# A nanobody against a Fusobacterium protein, mutation by mutation

Our starting design is a nanobody modelled against a dinitrogenase iron-molybdenum cofactor biosynthesis domain-containing protein from Fusobacterium. Every structure and binding outcome here comes from computation, and none has been measured.

Target sequence, possibly one domain of the protein: MKKVVAFPTRDGVNIEKHFGHSDKFFICVIENGVVSAQGITEELEKAHGAAAKLLKEKDVNVVITGHIASTVFEAIKNNGAEIIFGAEGNIEDAIKAYIQGTIVCKGKEEYVHHYTDHSHGECCKAK

Starting nanobody: QVQLQESGGGLVQPGGSLRLSCAASGTDIGDSTLGWYRQAPGKERELVASIFTSGRMVYAESVEGRFTISRDNVKNTLYLQMNSLKPEDTAMYYCRDFDTDSWGQGTQVTVSS

Predicted structure:
Amino acid sequence: MKKVVAFPTRDGVNIEKHFGHSDKFFICVIENGVVSAQGITEELEKAHGAAAKLLKEKDVNVVITGHIASTVFEAIKNNGAEIIFGAEGNIEDAIKAYIQGTIVCKGKEEYVHHYTDHSHGECCKAK
Amino acid sequence: QVQLQESGGGLVQPGGSLRLSCAASGTDIGDSTLGWYRQAPGKERELVASIFTSGRMVYAESVEGRFTISRDNVKNTLYLQMNSLKPEDTAMYYCRDFDTDSWGQGTQVTVSS
């Protein structure tokens, strides 16, 4: 089974703790438990939706990230990609954990963050 | 104390090649994730290539297929082979040790006709 896996990053080596702080992706292609290709994307355009657009252009199937804004999460889901939350640290270690099936997807409630336009903050009625 | 020193930069015509070296001391480069960055005048420093402790090599799209990162653990030296050089590759090139967050002082690469 072929998977195209992306990690949000700035330094090209570590997963960004917050997806929105990344300016590029580390992308690898995993086929039958082996990495067959990898690369670093160009820096994201400073435009709304640029991350989801780039991920779609690169045919990304899986995004492995830390924290993420709900609007970005939904855009990536709409591309048809799987999302694993709460990852951190060196991308090499995360690749190994993903291939071995030991990577842990943390809770959506803790790692997917809603933004609201209300001056008083978040919508506290969300489930 | 980790020290990194780049060399091998210079003036080259478009289409030419250069090999950059980064001599390391105070660390075994085989135990570190390492990389090359570059900075053109008026631009931010950008990642060019990295090599992980596993030997996994990763390249920026702009240099894929033209540049090759490698290391020699016996000489404790990181390399960047740069082929098919373009004027856009003109920059100061730096090596970095990601585990110690150490940088070299840089070596200038100038590609002009």

Numbering runs sequentially along each chain, without an antibody numbering scheme.

How does the binder sit? Its CDR2 lies along a target strand: M57 hydrogen-bonds through its backbone to target Q38, V58 packs against target F26, Q38, G39 and I40, and Y59 pairs backbones with target I40. Binder F52, S54 and R56 gather around target E92, on a helix, while binder T33, Y37 and F98 meet the target loop carrying D11 and V13. From the framework, L47 rests on target I40, and E61 forms a salt bridge with target K58 while lying near the like charge of target E42.

Each step mutates the parent sequence, meaning the best binder so far, and is compared with it.

## 1. F98Y

Does F98Y, in CDR3, make the binder stick better in the model?

Result: Yes, predicted binding improves. Phenylalanine packs against target D11 and V13. Tyrosine keeps that packing and adds a hydrogen bond to the D11 backbone. The added hydroxyl plausibly suits a loop that offers polar backbone beside a hydrophobic side chain. Y98 joins the parent sequence.

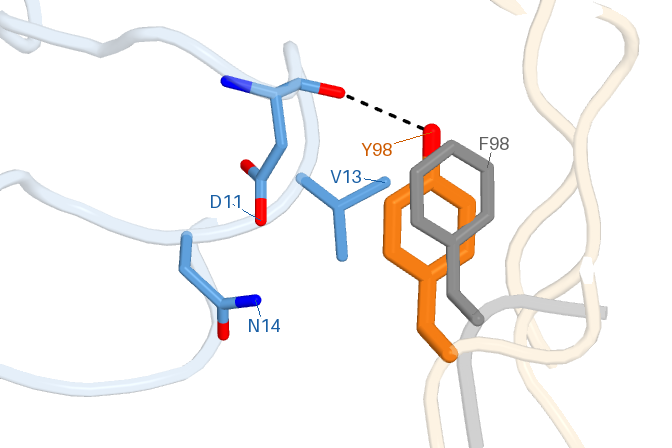
F98Y beside target D11, V13 and N14, with the old side chain gray, the new one orange and target residues blue. Each close-up shows one of several predicted models, with close polar atoms joined by dashes; the description keeps to bonds found in a majority of the models.

## 2. F52L

Does F52L, in CDR2, improve or worsen predicted binding?

Result: It worsens it greatly. Binder F52 packs against target V13, F26, N90 and E92, whereas the leucine variant has no reliable placement. Leucine is hydrophobic too, so we infer that this site also needs the size or flat shape of the ring. F52 stays.

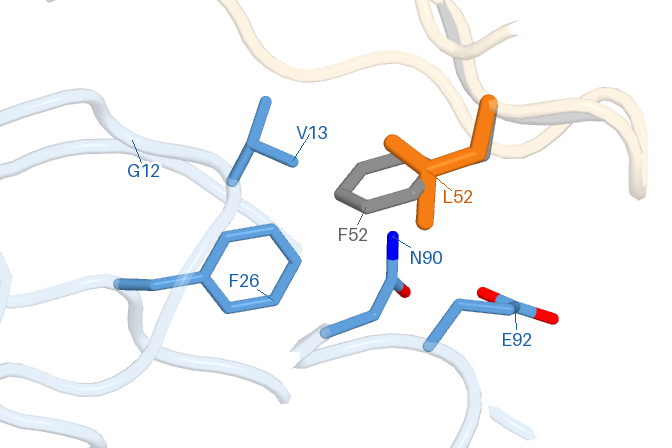
F52L, laid onto the earlier pose, near target V13, F26, N90 and E92.

## 3. R56G and Y98I

Would you rate R56G with Y98I as positive, negative or null for predicted affinity?

Result: Strongly negative, most likely. In the parent, R56 packs against target V35, Q38 and E92, hydrogen-bonds to Q38 and forms a salt bridge with E92. Glycine has no side chain to offer, and isoleucine lacks the ring and hydroxyl of binder Y98. The model finds no convincing pose, and either mutation could be responsible. Neither is kept.

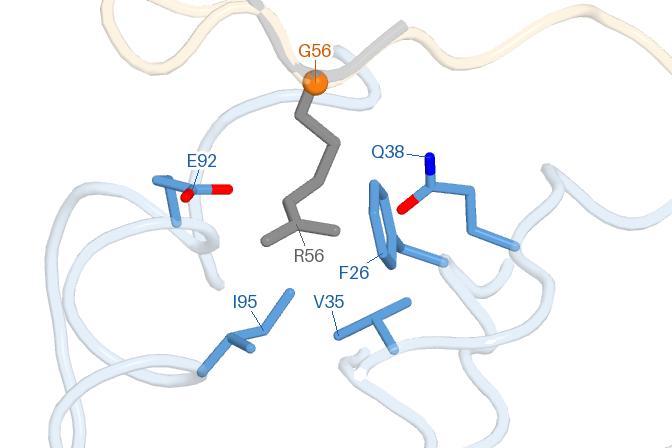
R56G, laid onto the earlier pose, near target V35, Q38 and E92.

## 4. R56A and Y98H

What is the likely effect of R56A with Y98H?

Result: A large predicted loss of binding, with an uncertain pose. Alanine has little of arginine's reach toward target Q38 and E92. Histidine is aromatic but shorter than tyrosine, and may fall short of the target D11 backbone. We cannot separate the two effects, and the parent stands.

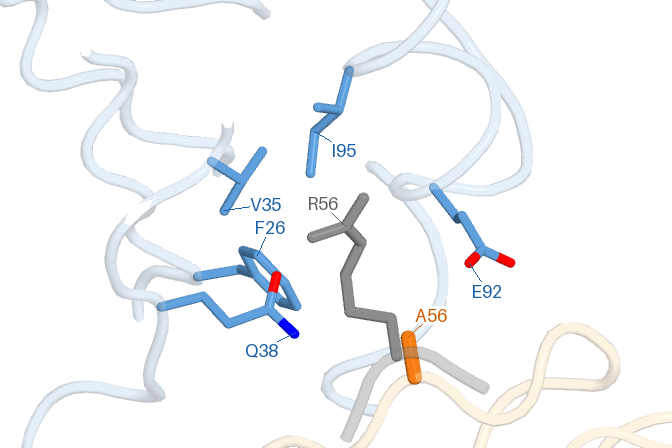
R56A near target F26, Q38 and E92.

## 5. F52Y and R56I

Does the variant with F52Y and R56I gain or lose modelled affinity against the parent sequence?

Result: It loses a great deal, and no trustworthy complex emerges. Tyrosine brings a hydroxyl to the ring that packs on target V13 and F26, while isoleucine puts a short, branched side chain where arginine reaches target Q38 and E92. Either might fit poorly, and both are dropped.

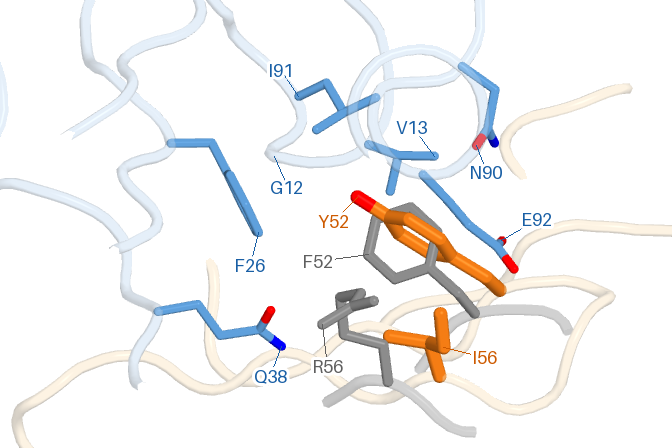
F52Y and R56I among target V13, F26, Q38 and E92.

## 6. R56S and Y59F

Do R56S and Y59F together help the binder hold the target in the model?

Result: No, predicted binding is far worse, and the binder's position becomes unclear. Binder Y59 bonds to target I40 through its backbone, which phenylalanine could also do. That makes the shortened side chain at 56 the likelier cause, though Y59F is never tested alone. The parent is unchanged.

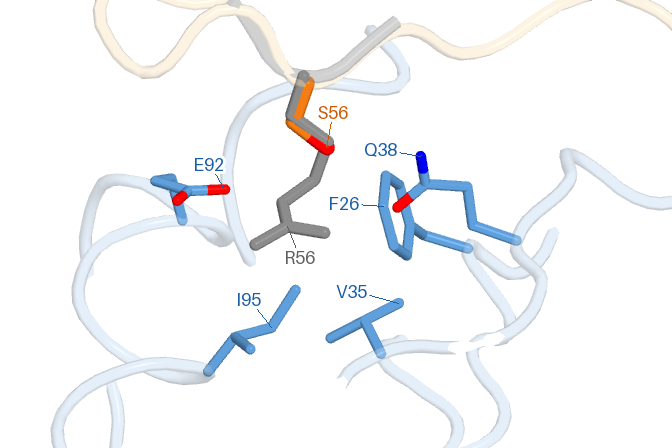
R56S, laid onto the earlier pose, near target V35, Q38 and E92.

## 7. T33S and F52Y

Is predicted binding improved or worsened by T33S, in CDR1, with F52Y?

Result: Worsened. The binder also adopts a different pose. Where T33 packs on target V13, S33 only grazes target K3. Y52 leaves the site around target F26 to pack on target A81 and E82, hydrogen-bonding to the A81 backbone. A new hydrogen bond is no proof of progress when the whole interface has moved. We keep neither mutation.

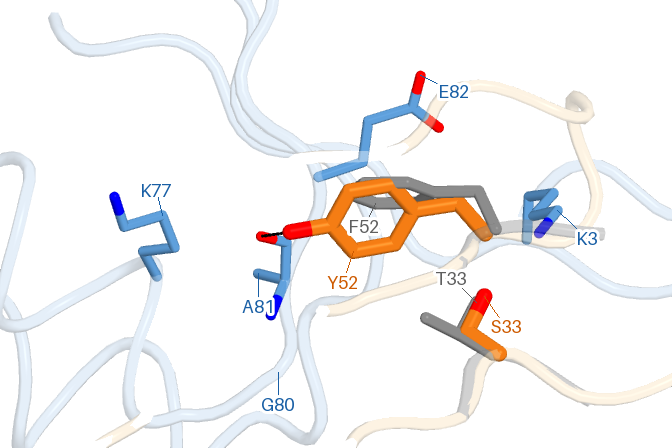
F52Y and T33S, with the old binder laid onto the new pose, near target K3, A81 and E82.

## 8. R56M

Is R56M positive, negative or null for computed affinity?

Result: Positive, most likely. Methionine gives up the salt bridge to target E92, the hydrogen bond to Q38 and the contact with V35. It still packs on target Q38 and E92, and now also on F26 and I95. So the charge is dispensable. A long, flexible, unbranched side chain seems to matter more, which would fit the losses with glycine, alanine, isoleucine and serine, although each had a companion mutation. M56 enters the parent sequence.

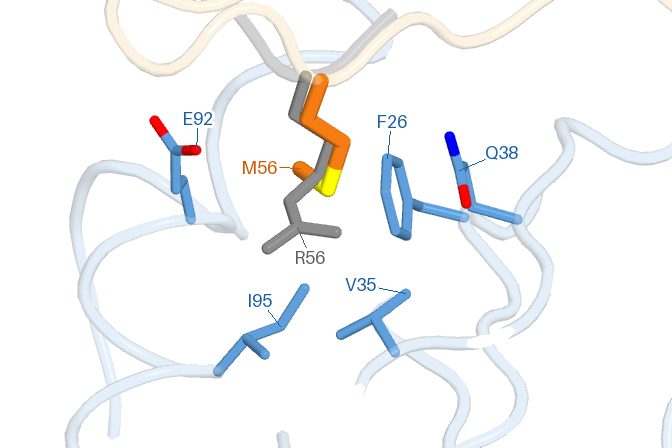
R56M among target F26, Q38, E92 and I95.

## 9. F52R

What should we expect from F52R?

Result: Likely a large loss in computed binding. Arginine could in principle pair with target E92, yet the model cannot place this variant with confidence. A flexible, charged side chain is probably a poor substitute for a ring against target V13 and F26. F52 remains.

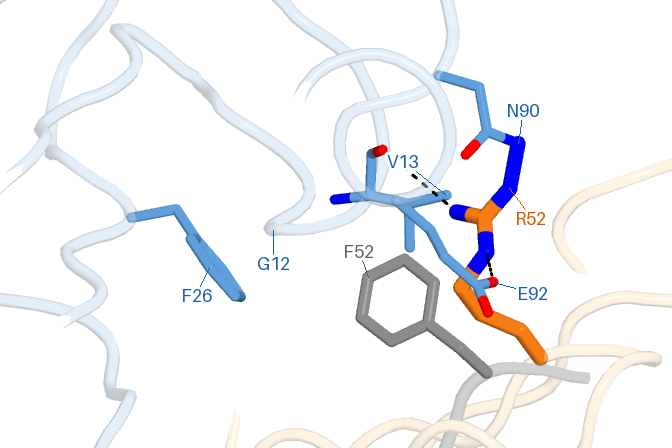
F52R near target V13, F26, N90 and E92.

## 10. F52Y and R96Q

With F52Y and R96Q, does the binder gain or lose predicted affinity?

Result: It loses heavily, and its pose is unresolved. Binder R96, in CDR3, only brushes target D11, though glutamine does remove a positive charge near that acid. Every variant with Y52 has fared worse, suggesting that its hydroxyl is unwelcome by target V13 and F26, but none isolates it. The pair is discarded.

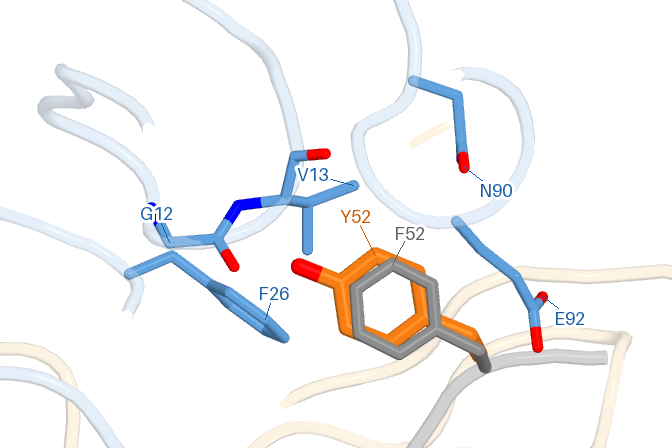
F52Y, laid onto the earlier pose, near target V13, F26, N90 and E92.

## 11. M57L and Y98D

Does the model expect a tighter complex with M57L and Y98D?

Result: No, it predicts far weaker binding and offers no dependable pose. Leucine could preserve the backbone bond from binder 57 to target Q38. Aspartate, however, removes the ring at 98 and would bring a negative charge toward target D11. That is the more plausible culprit, though unproven. The parent stays.

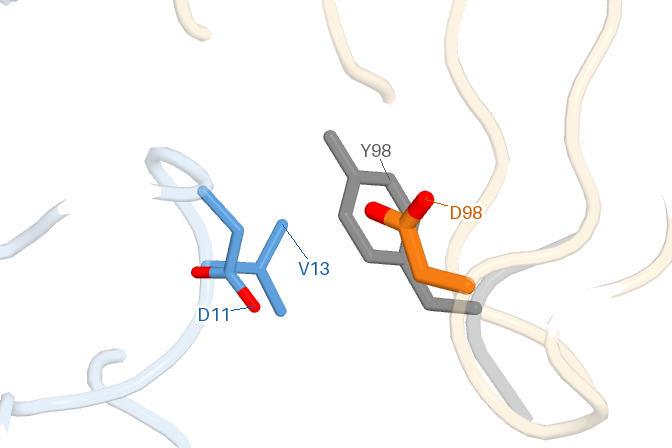
Y98D, laid onto the earlier pose, beside target D11 and V13.

## 12. F52N

Does F52N strengthen or weaken the modelled interaction?

Result: It weakens it sharply, leaving no credible arrangement. Asparagine is small and polar, and probably cannot cover target V13 and F26 as phenylalanine does. Leucine, arginine and asparagine all lack that broad, nonpolar face. We retain F52.

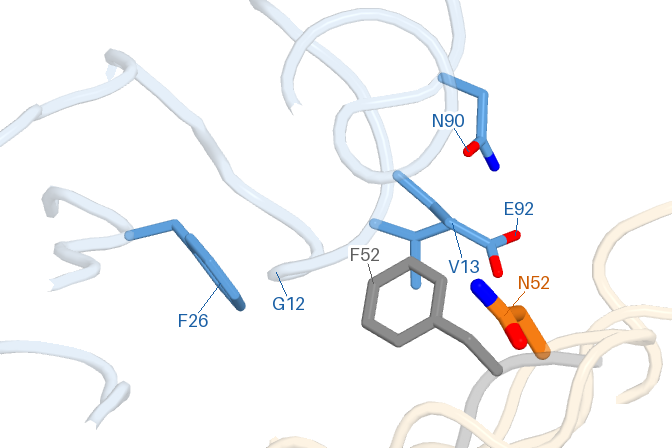
F52N near target V13, F26, N90 and E92.

## 13. Y98W

How would you rate Y98W for predicted affinity: positive, negative or null?

Result: Very negative, most likely, with no settled pose. Tryptophan is aromatic, but it is bulkier and lacks the hydroxyl at tyrosine's tip. Phenylalanine lacks that hydroxyl too and still sits against target D11 and V13, so size or shape is the likelier problem. Y98 stays.

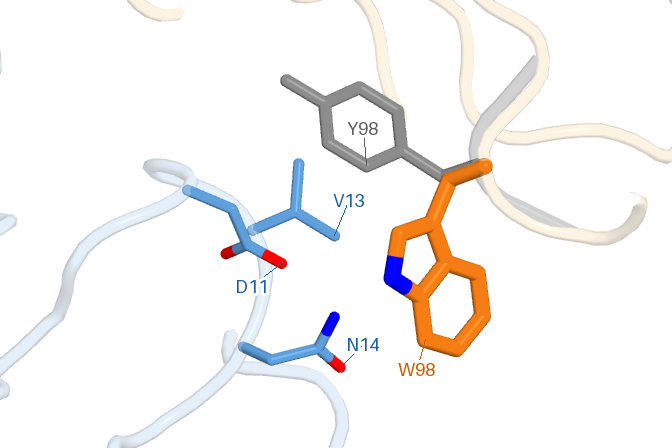
Y98W, laid onto the earlier pose, beside target D11, V13 and N14.

## 14. T33N and S50W

What is the probable effect of T33N with S50W?

Result: Likely a steep fall in modelled binding, and the pose is in doubt. In the parent, T33 packs on target V13, and S50, in CDR2, lightly touches the same residue. Tryptophan may crowd that spot, or asparagine may pack less well than threonine. Neither goes forward.

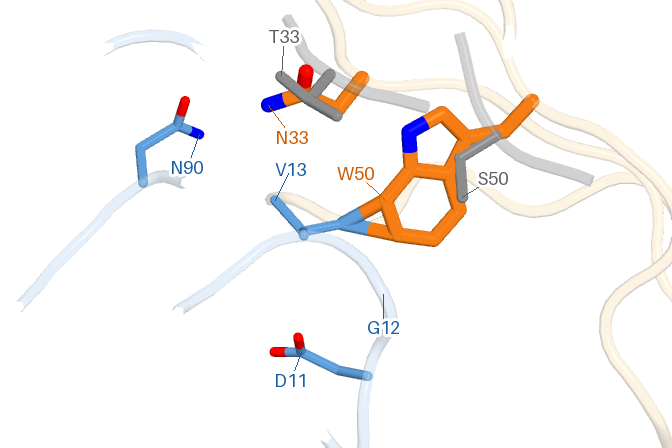
S50W and T33N near target D11, G12, V13 and N90.

## 15. S54G

Compared with the parent sequence, does S54G gain or lose computed affinity?

Result: It loses substantially, and the model no longer settles on a pose. Binder S54 hydrogen-bonds to target E92. Glycine removes the hydroxyl and may also loosen CDR2, and either could explain why so small a mutation costs so much. S54 is kept.

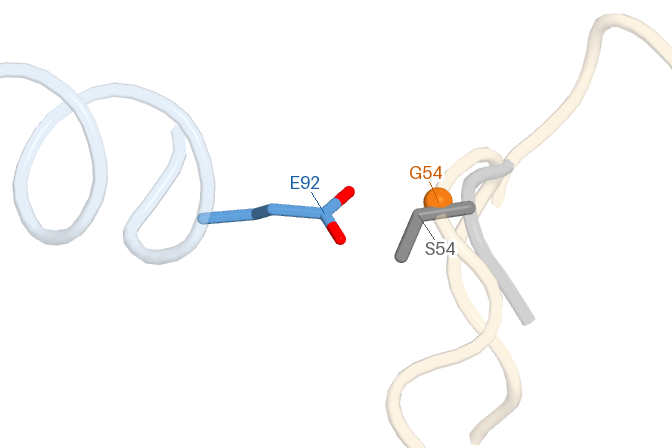
S54G, laid onto the earlier pose, beside target E92.

## 16. D28S and M57H

Do D28S and M57H make the binder stick better in the model?

Result: Yes, predicted binding improves. Position 28, in CDR1, has no steady target contact before or after, and H57 makes the same backbone bond to target Q38 as M57. Elsewhere, binder T33 gains a hydrogen bond to target N90. The mutated residues' own contacts do not explain the gain, and neither can take the credit alone. Both join the parent sequence.

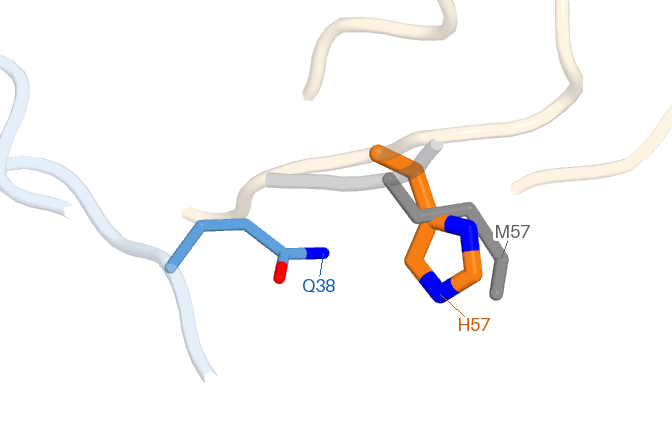
M57H beside target Q38.

## 17. D99N

Does D99N, in CDR3, improve or worsen predicted binding?

Result: Neither; it looks about neutral. Aspartate and asparagine alike make no lasting contact with the target, so this charge seems to matter little, even next door to binder Y98. The parent keeps D99.

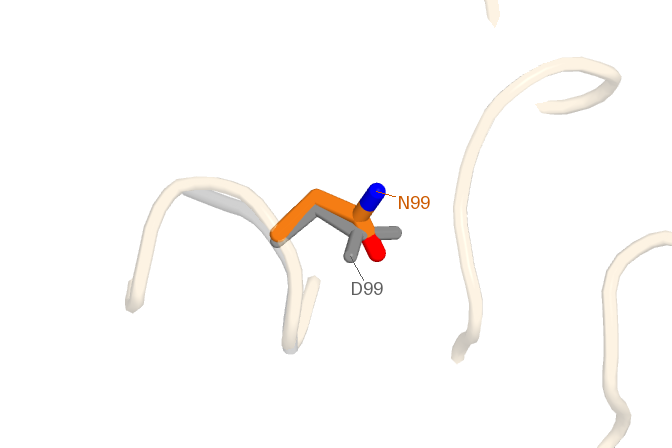
D99N, with no target residue close enough to be drawn.

## 18. F52N and Y98R

Is F52N with Y98R positive, negative or null for modelled affinity?

Result: Heavily negative, most likely, with no reliable pose. Arginine at 98 might be attracted to target D11, but the pair removes both rings that pack on target V13. F52N alone is very costly in step 12, so we learn little about Y98R itself. Both are set aside.

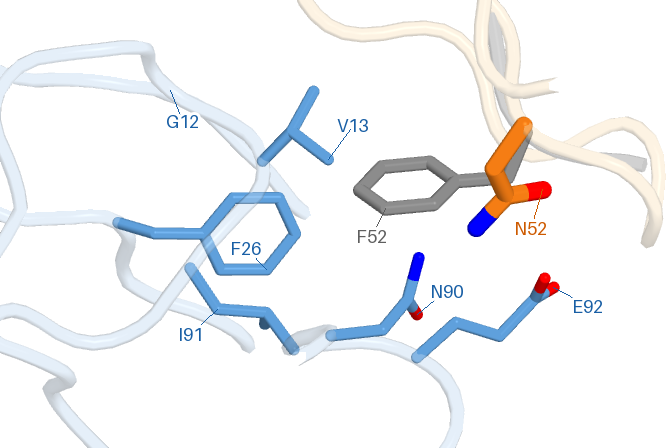
F52N, laid onto the earlier pose, near target V13, F26, I91 and E92.

## 19. S32N and T33R

What is the likely effect of S32N with T33R, both in CDR1?

Result: Likely a gain in predicted binding. Binder T33 packs on target V13 and hydrogen-bonds to N90. R33 trades that bond for hydrogen bonds to the target's V13 backbone and N14, while packing on V13 and N90. Binder F52 also gains contact with target I91. Position 32 makes no steady contact either way, so arginine's reach and hydrogen-bond donors are the likelier explanation, though no variant isolates them. Both mutations are carried forward.

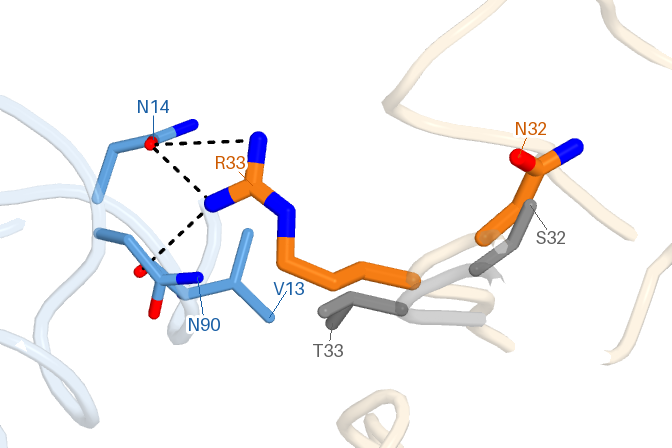
T33R and S32N near target V13, N14 and N90.

## The resulting design

The best design overall comes from step 19 and carries D28S, S32N, T33R, R56M, M57H and F98Y. It is predicted to bind far better than the start, with a confidently modelled interface.

Final nanobody: QVQLQESGGGLVQPGGSLRLSCAASGTSIGDNRLGWYRQAPGKERELVASIFTSGMHVYAESVEGRFTISRDNVKNTLYLQMNSLKPEDTAMYYCRDYDTDSWGQGTQVTVSS

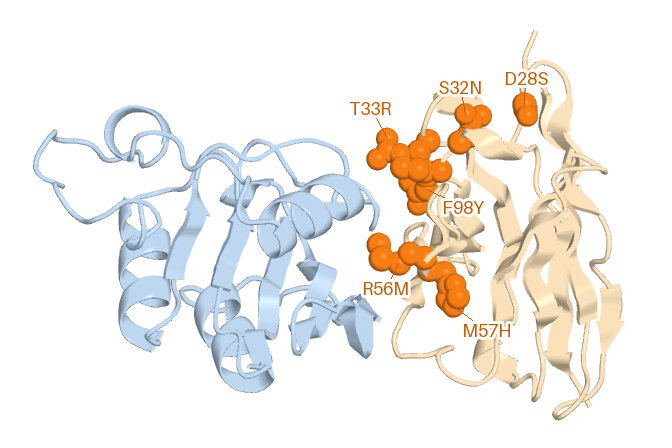
The whole final complex, with the target pale blue, the binder pale orange and side chains that differ from the start as orange spheres.

## What does this target want?

Around target F26 and the helix bearing I91, E92 and I95, the predictions favor close nonpolar packing: phenylalanine at binder 52 and a long, flexible methionine at 56, which outperforms arginine despite the lost salt bridge. Beside them, they favor serine at 54, hydrogen-bonded to target E92.

At the target loop from D11 to N14, they favor side chains that both pack on V13 and hydrogen-bond to the backbone. Tyrosine does this at binder 98, and arginine does it at 33, although its benefit is seen only together with S32N.

Along the target strand from Q38 to I40, the favored design keeps a backbone bond from binder 57 and hydrophobic packing from V58 and L47, with E61 paired to target K58 nearby. Those last three positions are never varied, so their preferences remain open.

The predictions argue against leucine, arginine or asparagine at binder 52, glycine at 54 and tryptophan at 98. With less certainty, because they appear only in pairs, they also disfavor tyrosine at 52, short or branched side chains at 56, other replacements for Y98, and bulk at 50.